# Side-chain replacements in a minibinder against a PD(D/E)XK endonuclease domain

The target is a PD(D/E)XK endonuclease domain-containing protein, with the sequence: MSYDPAIVGRYGKLVELWATDRYPLTLDYPVVDGLKFDASDEDGRPWDVKGSMVNGVRPTFKFWEDQHETLADADGGYALVWYRAEGREITVVSSRTVHARDLEITNWTNPGETHYRSHSQEAQISAERIRT

The starting design is an 80-residue minibinder: QAAKLNLDKGMPLFKNKEKLRKAKRKARKKMEELEDDDESSEEFREALEKFIKKLRKIFEKMKKKFFRKASDNGDSSRDQ

Predicted starting complex, target first:
Amino acid sequence: MSYDPAIVGRYGKLVELWATDRYPLTLDYPVVDGLKFDASDEDGRPWDVKGSMVNGVRPTFKFWEDQHETLADADGGYALVWYRAEGREITVVSSRTVHARDLEITNWTNPGETHYRSHSQEAQISAERIRT
Amino acid sequence: QAAKLNLDKGMPLFKNKEKLRKAKRKARKKMEELEDDDESSEEFREALEKFIKKLRKIFEKMKKKFFRKASDNGDSSRDQ
Repeated sequence: MSYDPAIVGRYGKLVELWATDRYPLTLDYPVVDGLKFDASDEDGRPWDVKGSMVNGVRPTFKFWEDQHETLADADGGYALVWYRAEGREITVVSSRTVHARDLEITNWTNPGETHYRSHSQEAQISAERIRT
Repeated sequence: QAAKLNLDKGMPLFKNKEKLRKAKRKARKKMEELEDDDESSEEFREALEKFIKKLRKIFEKMKKKFFRKASDNGDSSRDQ
């Protein structure tokens, strides 16, 4: 069965709700330096919730450089959720939080630092490297 | 930690999350429109904050009920 893009979006929304129940985060959609995030912690710092579907071989999380720098500057972070999806149901397999300053990202993927560069740099980090 | 979450049973939470977000945005816009005397603005601000807090409390109860049930079904009841 192929996944409907709209359903995958709904998986992400459930993950946001689950994470902000699991961790002391409030869904208040803070805006910092023009960037919108999902939640705030108890000290008012911004946090973003990210899900990764583990139905594939290697679950990863995608990050954007501008968001990462903003979170690091604000001493905020990420709530990362690994989930398995089957149709209209997901199963949370694992989760954790990590401050952006504590998550070193060195593999920013840019379609080249030449003509194929876009301003949207991204990085993917395996679940194994984030687990601890 | 494992929890099973059903999209159809979670739909009310999606809708309530969006309503809360819209209510907070409207409240902020209203506060920005008030450049009046401190006492009048303060009373209105307090009423608006109470309303938003009440809505959030209701939402959090619905969220906890939904996820507590999903956690139980996921066989993570080894709390001690």

The target site combines a helical stretch from Ile7 to Asp21, a loop from Thr26 to Tyr29, and a loop and strand from Gly87 to Val92. All structures and binding changes here are computed by a structure prediction model, not measured. The starting design has no reliably predicted position on the target. Each candidate is made from the running best and displaces it only if predicted binding improves.

## 1. K4E and K24Y

Binder Lys4, in the strand, and Lys24, in the first helix, have no assignable contacts. With glutamate and tyrosine in their places, predicted affinity is lower. The complex remains uncertain, so contacts offer no explanation.

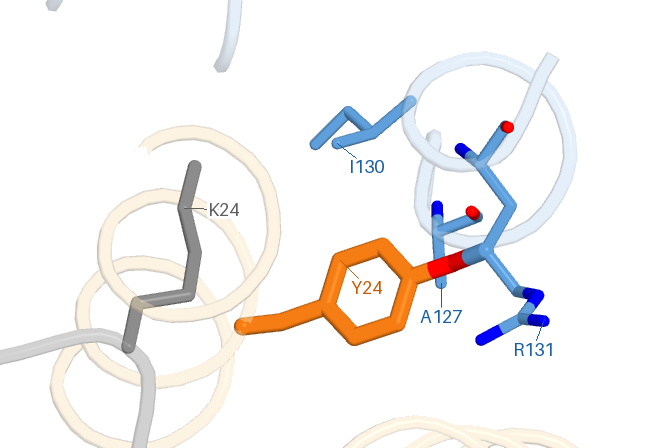
K24Y near target Ala127, Ile130 and Arg131, with the old binder laid onto the new pose; old side chains are gray, new ones orange and target residues blue. Here and below, any dashes link polar atoms that lie close in one sampled model; the discussion ignores those that don't recur across predictions.

## 2. A3S and L5F

These replacements add a hydroxyl and a ring to the binder strand, where Ala3 and Leu5 have no known partners. The candidate is a poorer predicted binder. It too lacks a dependable placement, leaving the cause unknown.

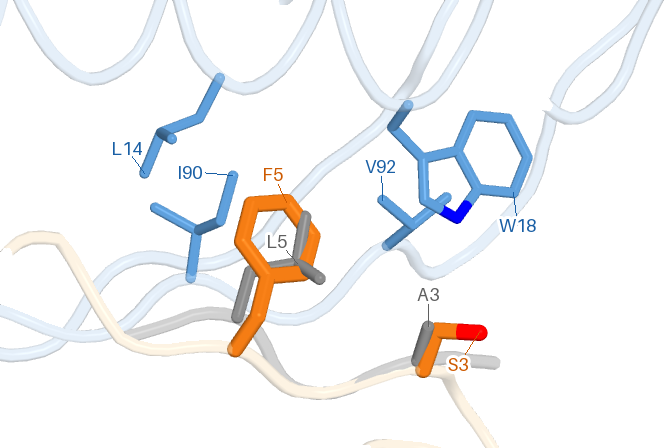
L5F and A3S with target Leu14, Trp18, Ile90 and Val92.

## 3. R21E and R28Q

Arg21 and Arg28, both in the binder's first helix, likewise have no defined contacts. Computed binding goes up, and this candidate becomes the running best. A credible complex emerges, with Glu21 against target Asp28 and Tyr29, while Gln28 makes no lasting contact. Reduced positive charge may help the helix settle, but the replacements cannot be credited separately.

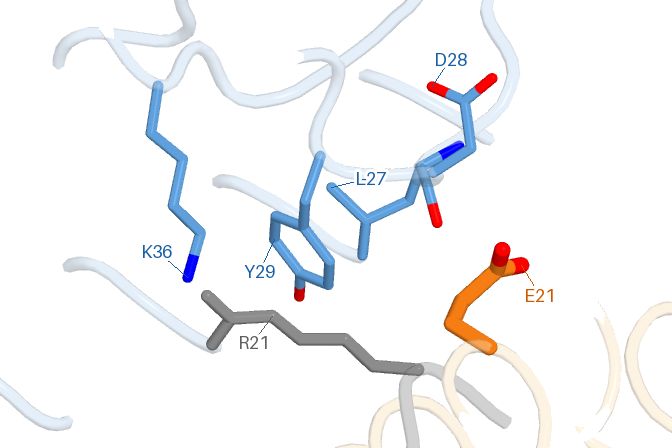
R21E with target Leu27, Asp28, Tyr29 and Lys36.

## 4. L7T and D8N

At the start of the first helix, binder Leu7 nestles among target Ile7, Arg10, Tyr11, Leu14 and Arg88, sharing a backbone hydrogen bond with the last. Binder Asp8 forms a salt bridge to that arginine. Predicted binding is greatly reduced, and the placement becomes uncertain. Threonine probably fills the hydrophobic space poorly, and neutral asparagine cannot form the salt bridge.

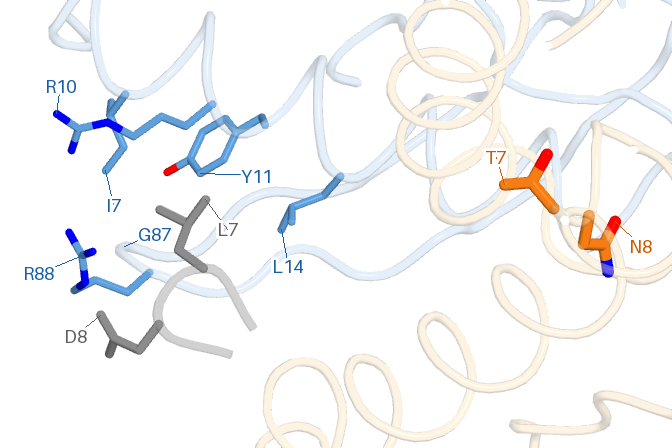
L7T and D8N laid onto the earlier pose, with target Ile7, Arg10, Tyr11, Leu14 and Arg88.

## 5. K4I and E18W

Binder Lys4 lies against target Glu89 and Thr91, while Glu18 in the first helix has no consistent partner. The pair is computed to be unfavorable. Trp18 reaches target Tyr29 and binder Asn6 gains a hydrogen bond to Glu89, but Ile4 retains only Glu89. Losing lysine's reach and charge beside an acidic residue may outweigh the gains.

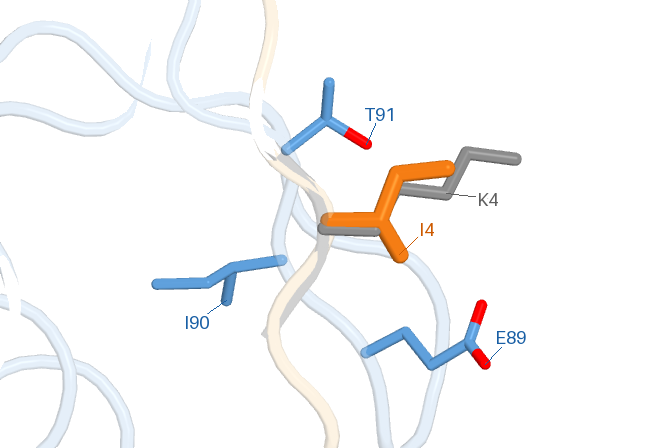
K4I with target Glu89, Ile90 and Thr91.

## 6. K17F and R25N

In the first helix, binder Lys17 touches target Leu27 and hydrogen-bonds to its backbone; Arg25 makes no stable contact. Predicted affinity is much higher, making this the running best. Phe17 rests against target Leu27 and Tyr29, while Asn25 remains unengaged. Binder Lys24 and Arg56 gain hydrogen bonds to the backbones of target Asp28 and Leu27, respectively, and binder Lys63 meets target Leu17. The ring plausibly suits the loop's nonpolar surface, although Asn25 could contribute indirectly.

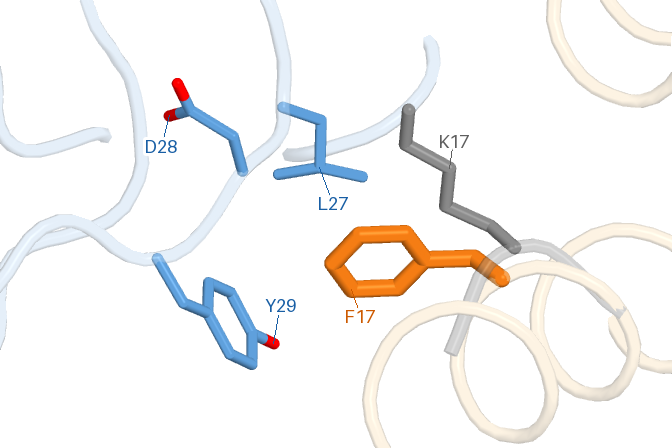
K17F with target Leu27, Asp28 and Tyr29.

## 7. E21P and R56N

Binder Glu21 touches target Tyr29, and Arg56, from the second helix, bonds to the target's Leu27 backbone. Computed binding goes down sharply, with no trustworthy complex. Proline may distort the first helix, and asparagine is probably too short to reach the loop.

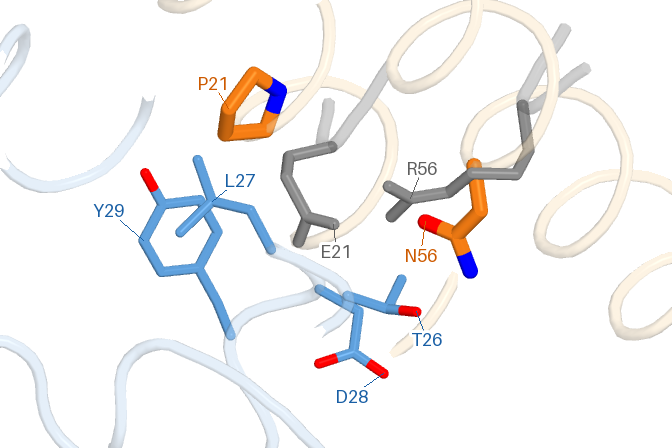
E21P and R56N with target Thr26, Leu27, Asp28 and Tyr29.

## 8. M11W and F67R

Binder Met11, in the first helix, lies along target Arg10 and Lys13. Phe67, in the second, covers target Leu17, Trp18 and Asp21. This is a far poorer predicted binder, and its position is unresolved. Tryptophan may crowd the target helix, while arginine would put charge on a largely hydrophobic patch.

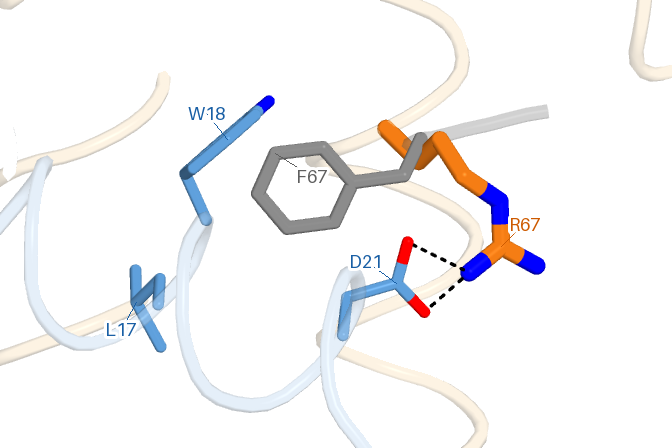
F67R with target Leu17, Trp18 and Asp21.

## 9. F14L and F59M

Binder Phe14, in the first helix, contacts target Lys13 and Leu17; Phe59, in the second, only grazes Leu17. Predicted affinity is much lower. The new Leu14 additionally touches target Arg10 and Leu14, and binder Phe17 gains Leu17, but Met59 makes no steady contact. Binder Lys4, Leu7 and Met11 lose target Thr91, Leu14 and Lys13, respectively, suggesting that the binder shifts when the rings are removed.

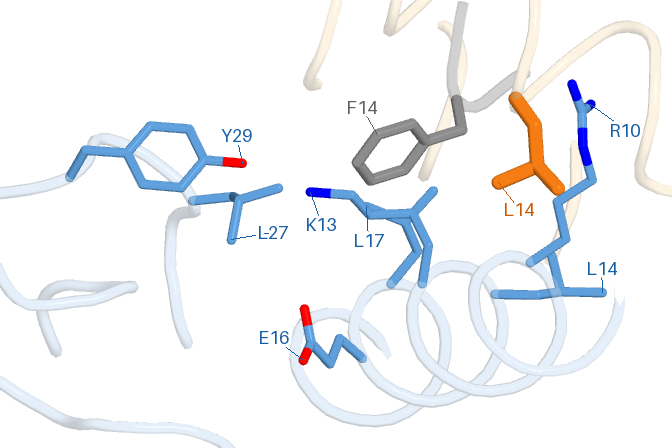
F14L with target Arg10, Lys13, Leu14 and Leu17.

## 10. L5F and F14L

Binder Leu5 contacts target Leu14, Trp18 and Ile90 and pairs with the Ile90 backbone; Phe14 again starts against target Lys13 and Leu17. Predicted binding is reduced. Phe5 keeps leucine's contacts and extends to target Val15 and Val92, while binder Leu14 touches target Arg10, Lys13 and Leu14. Despite gains at binder Asn6 and Phe17, the losses at Lys4, Leu7 and Met11 recur, pointing to the shared F14L as their likely source.

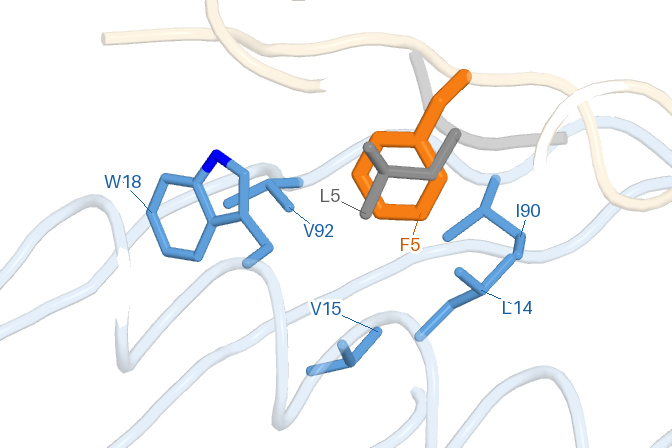
L5F with target Leu14, Val15, Trp18, Ile90 and Val92.

## 11. M11E and F67I

These replacements revisit binder Met11, beside target Arg10 and Lys13, and Phe67, over target Leu17, Trp18 and Asp21. They are computed to be strongly unfavorable. Glu11 trades its packing for a salt bridge with Arg10, Ile67 loses Leu17, and binder Lys63 no longer packs against target Thr20. An exposed ion pair seems not to repay the lost packing.

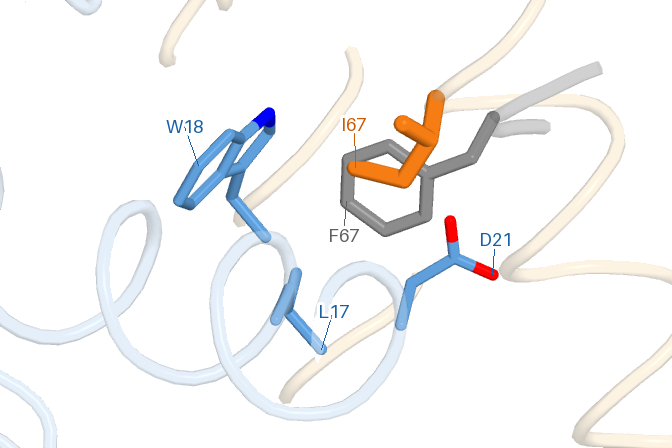
F67I with target Leu17, Trp18 and Asp21.

## 12. E60F and F67W

In the second helix, binder Glu60 just brushes target Thr26, while Phe67 occupies the target's Leu17, Trp18 and Asp21 patch. Computed binding goes down steeply, and the model cannot place the binder reliably. The larger ring at 67 may not fit, though Phe60 could also be responsible.

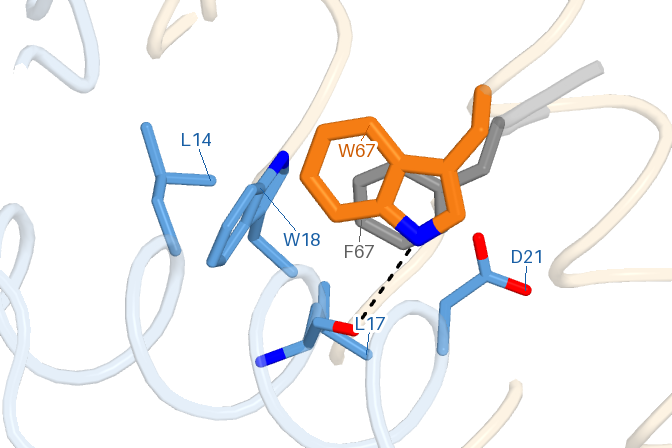
F67W with target Leu14, Leu17, Trp18 and Asp21.

## 13. L7W and F14Q

Binder Leu7 fills the space between the target helix and Arg88, and Phe14 covers target Lys13 and Leu17. Predicted affinity is far lower, with no dependable complex. Tryptophan may overfill the first site, while glutamine offers little hydrophobic surface to the second.

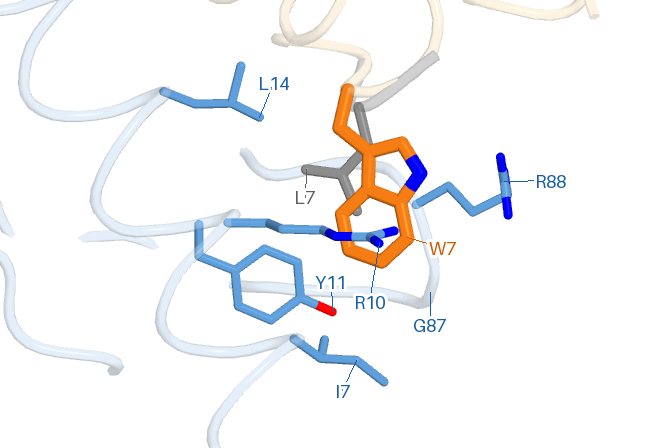
L7W with target Ile7, Arg10, Tyr11, Leu14 and Arg88.

## 14. L13N and F14L

Neighbors in the first helix, binder Leu13 and Phe14 both touch target Leu17, and Phe14 also meets Lys13. The candidate is a much poorer predicted binder and loses its defined placement. The other F14L candidates retain theirs, which suggests that polar Asn13 further weakens the cover over Leu17.

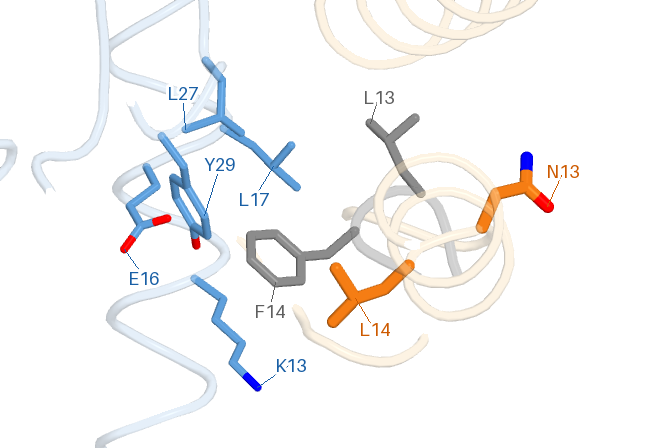
F14L and L13N laid onto the earlier pose, with target Lys13, Glu16 and Leu17.

## 15. L7E and R56M

Binder Leu7 sits among target Ile7, Arg10, Tyr11, Leu14 and Arg88, and Arg56 bonds to the target's Leu27 backbone. Predicted binding is severely reduced, and the arrangement is uncertain. Despite the nearby arginines, glutamate is probably costly to bury, and methionine's side chain cannot donate a hydrogen bond.

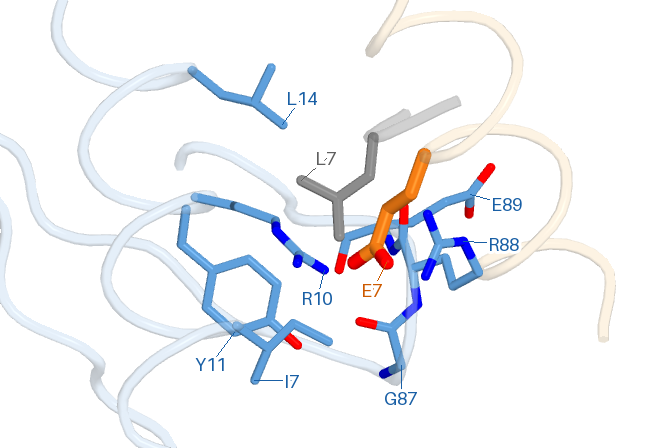
L7E laid onto the earlier pose, with target Ile7, Arg10, Tyr11, Leu14 and Arg88.

## 16. E21R and E60V

Binder Glu21, against target Tyr29, reverts to arginine, and Glu60, lightly touching target Thr26, becomes valine. Computed binding goes down markedly. Arg21 still meets Tyr29, but Val60 has no steady partner. Binder Lys24 and Arg56 lose their loop hydrogen bonds, and Lys63 leaves target Leu17. The glutamates may help position these basic side chains.

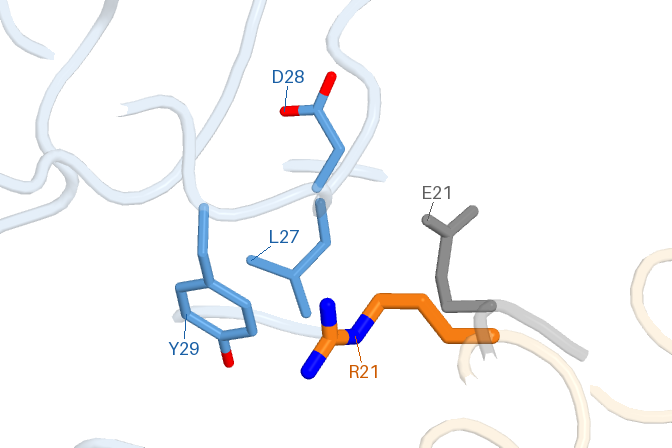
E21R with target Leu27, Asp28 and Tyr29, the old binder laid onto the new pose.

## 17. E21Y and R56Y

Tyrosines replace binder Glu21, beside target Tyr29, and Arg56, bonded to the target's Leu27 backbone. Predicted affinity is lower. Tyr21 keeps the Tyr29 contact, and Tyr56 and Phe17 touch target Asp28. However, the Leu27 bond disappears, as do binder Lys63's packing against target Thr20 and Lys64's salt bridge with target Asp21. Added aromatic contact apparently does not compensate.

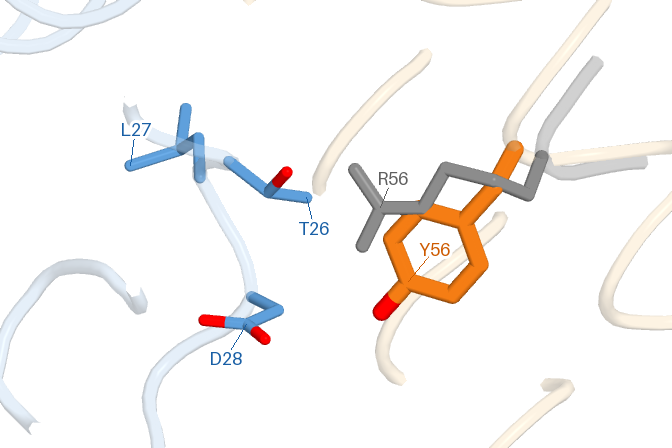
R56Y with target Thr26, Leu27 and Asp28.

## 18. L5E and D8E

Binder Leu5 lies against target Leu14, Trp18 and Ile90, and Asp8 pairs with target Arg88. The change is computed to be highly unfavorable, leaving no reliable placement. Burying charge at position 5 is the likelier cause, since Glu8 keeps its negative charge, although its extra length may matter.

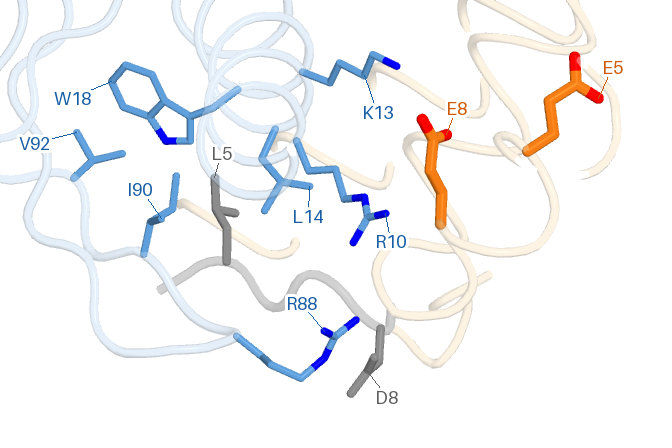
L5E and D8E laid onto the earlier pose, with target Leu14, Trp18, Arg88 and Ile90.

## 19. F14W and F59I

Binder Phe14 rests on target Lys13 and Leu17, and Phe59 skims the latter. Predicted binding is reduced. Trp14 keeps that packing and adds hydrogen bonds to target Glu16 and Tyr29, while Ile59 has no lasting contact. Binder Phe17 exchanges target Tyr29 for Leu17, Arg56 loses its loop bond, and Lys64 its salt bridge. Either replacement could be unsettling these neighbors.

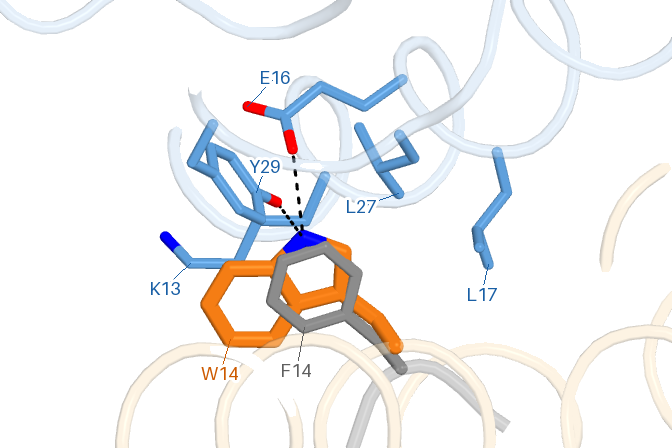
F14W with target Lys13, Glu16, Leu17, Leu27 and Tyr29.

## The best design and what the target favors

Candidate 6 is the overall best, carrying K17F, R21E, R25N and R28Q. It has a confidently modelled interface and far higher predicted affinity than the start.

Its sequence is: QAAKLNLDKGMPLFKNFEKLEKAKNKAQKKMEELEDDDESSEEFREALEKFIKKLRKIFEKMKKKFFRKASDNGDSSRDQ

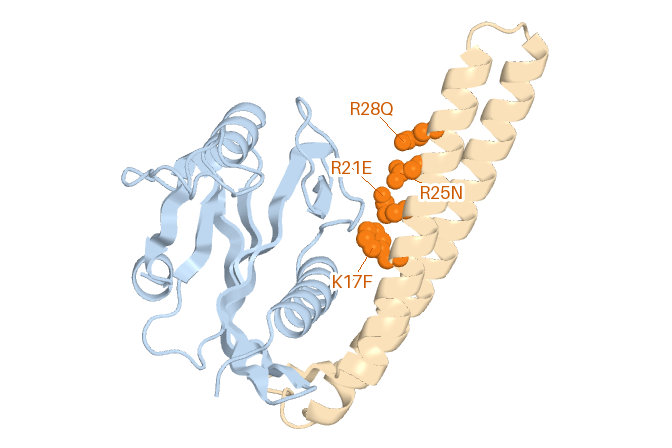
The final complex, with the target pale blue, the binder pale orange and side chains that differ from the start as orange spheres.

Because replacements come in pairs, preferences at single positions remain inferences. The predictions favor a binder strand that pairs through Ala3 and Leu5 with the backbone of target Val92 and Ile90. Leucines at binder positions 5 and 7 fill the space beside the target helix, and Asp8 complements target Arg88. Along that helix, they favor nonpolar Met11 and Leu13, with phenylalanine at binder positions 14 and 67 around target Leu17. Binder Lys63 and Lys64 supply polar partners for target Thr20 and Asp21. At the target's Leu27 to Tyr29 loop, the favored arrangement is binder Phe17 and Glu21, with the long donors Lys24 and Arg56 reaching the backbone.

The predictions argue against polar or charged side chains at the hydrophobic anchors, resizing those anchors, placing proline within the first helix, and gaining a local contact at the expense of the surrounding ones.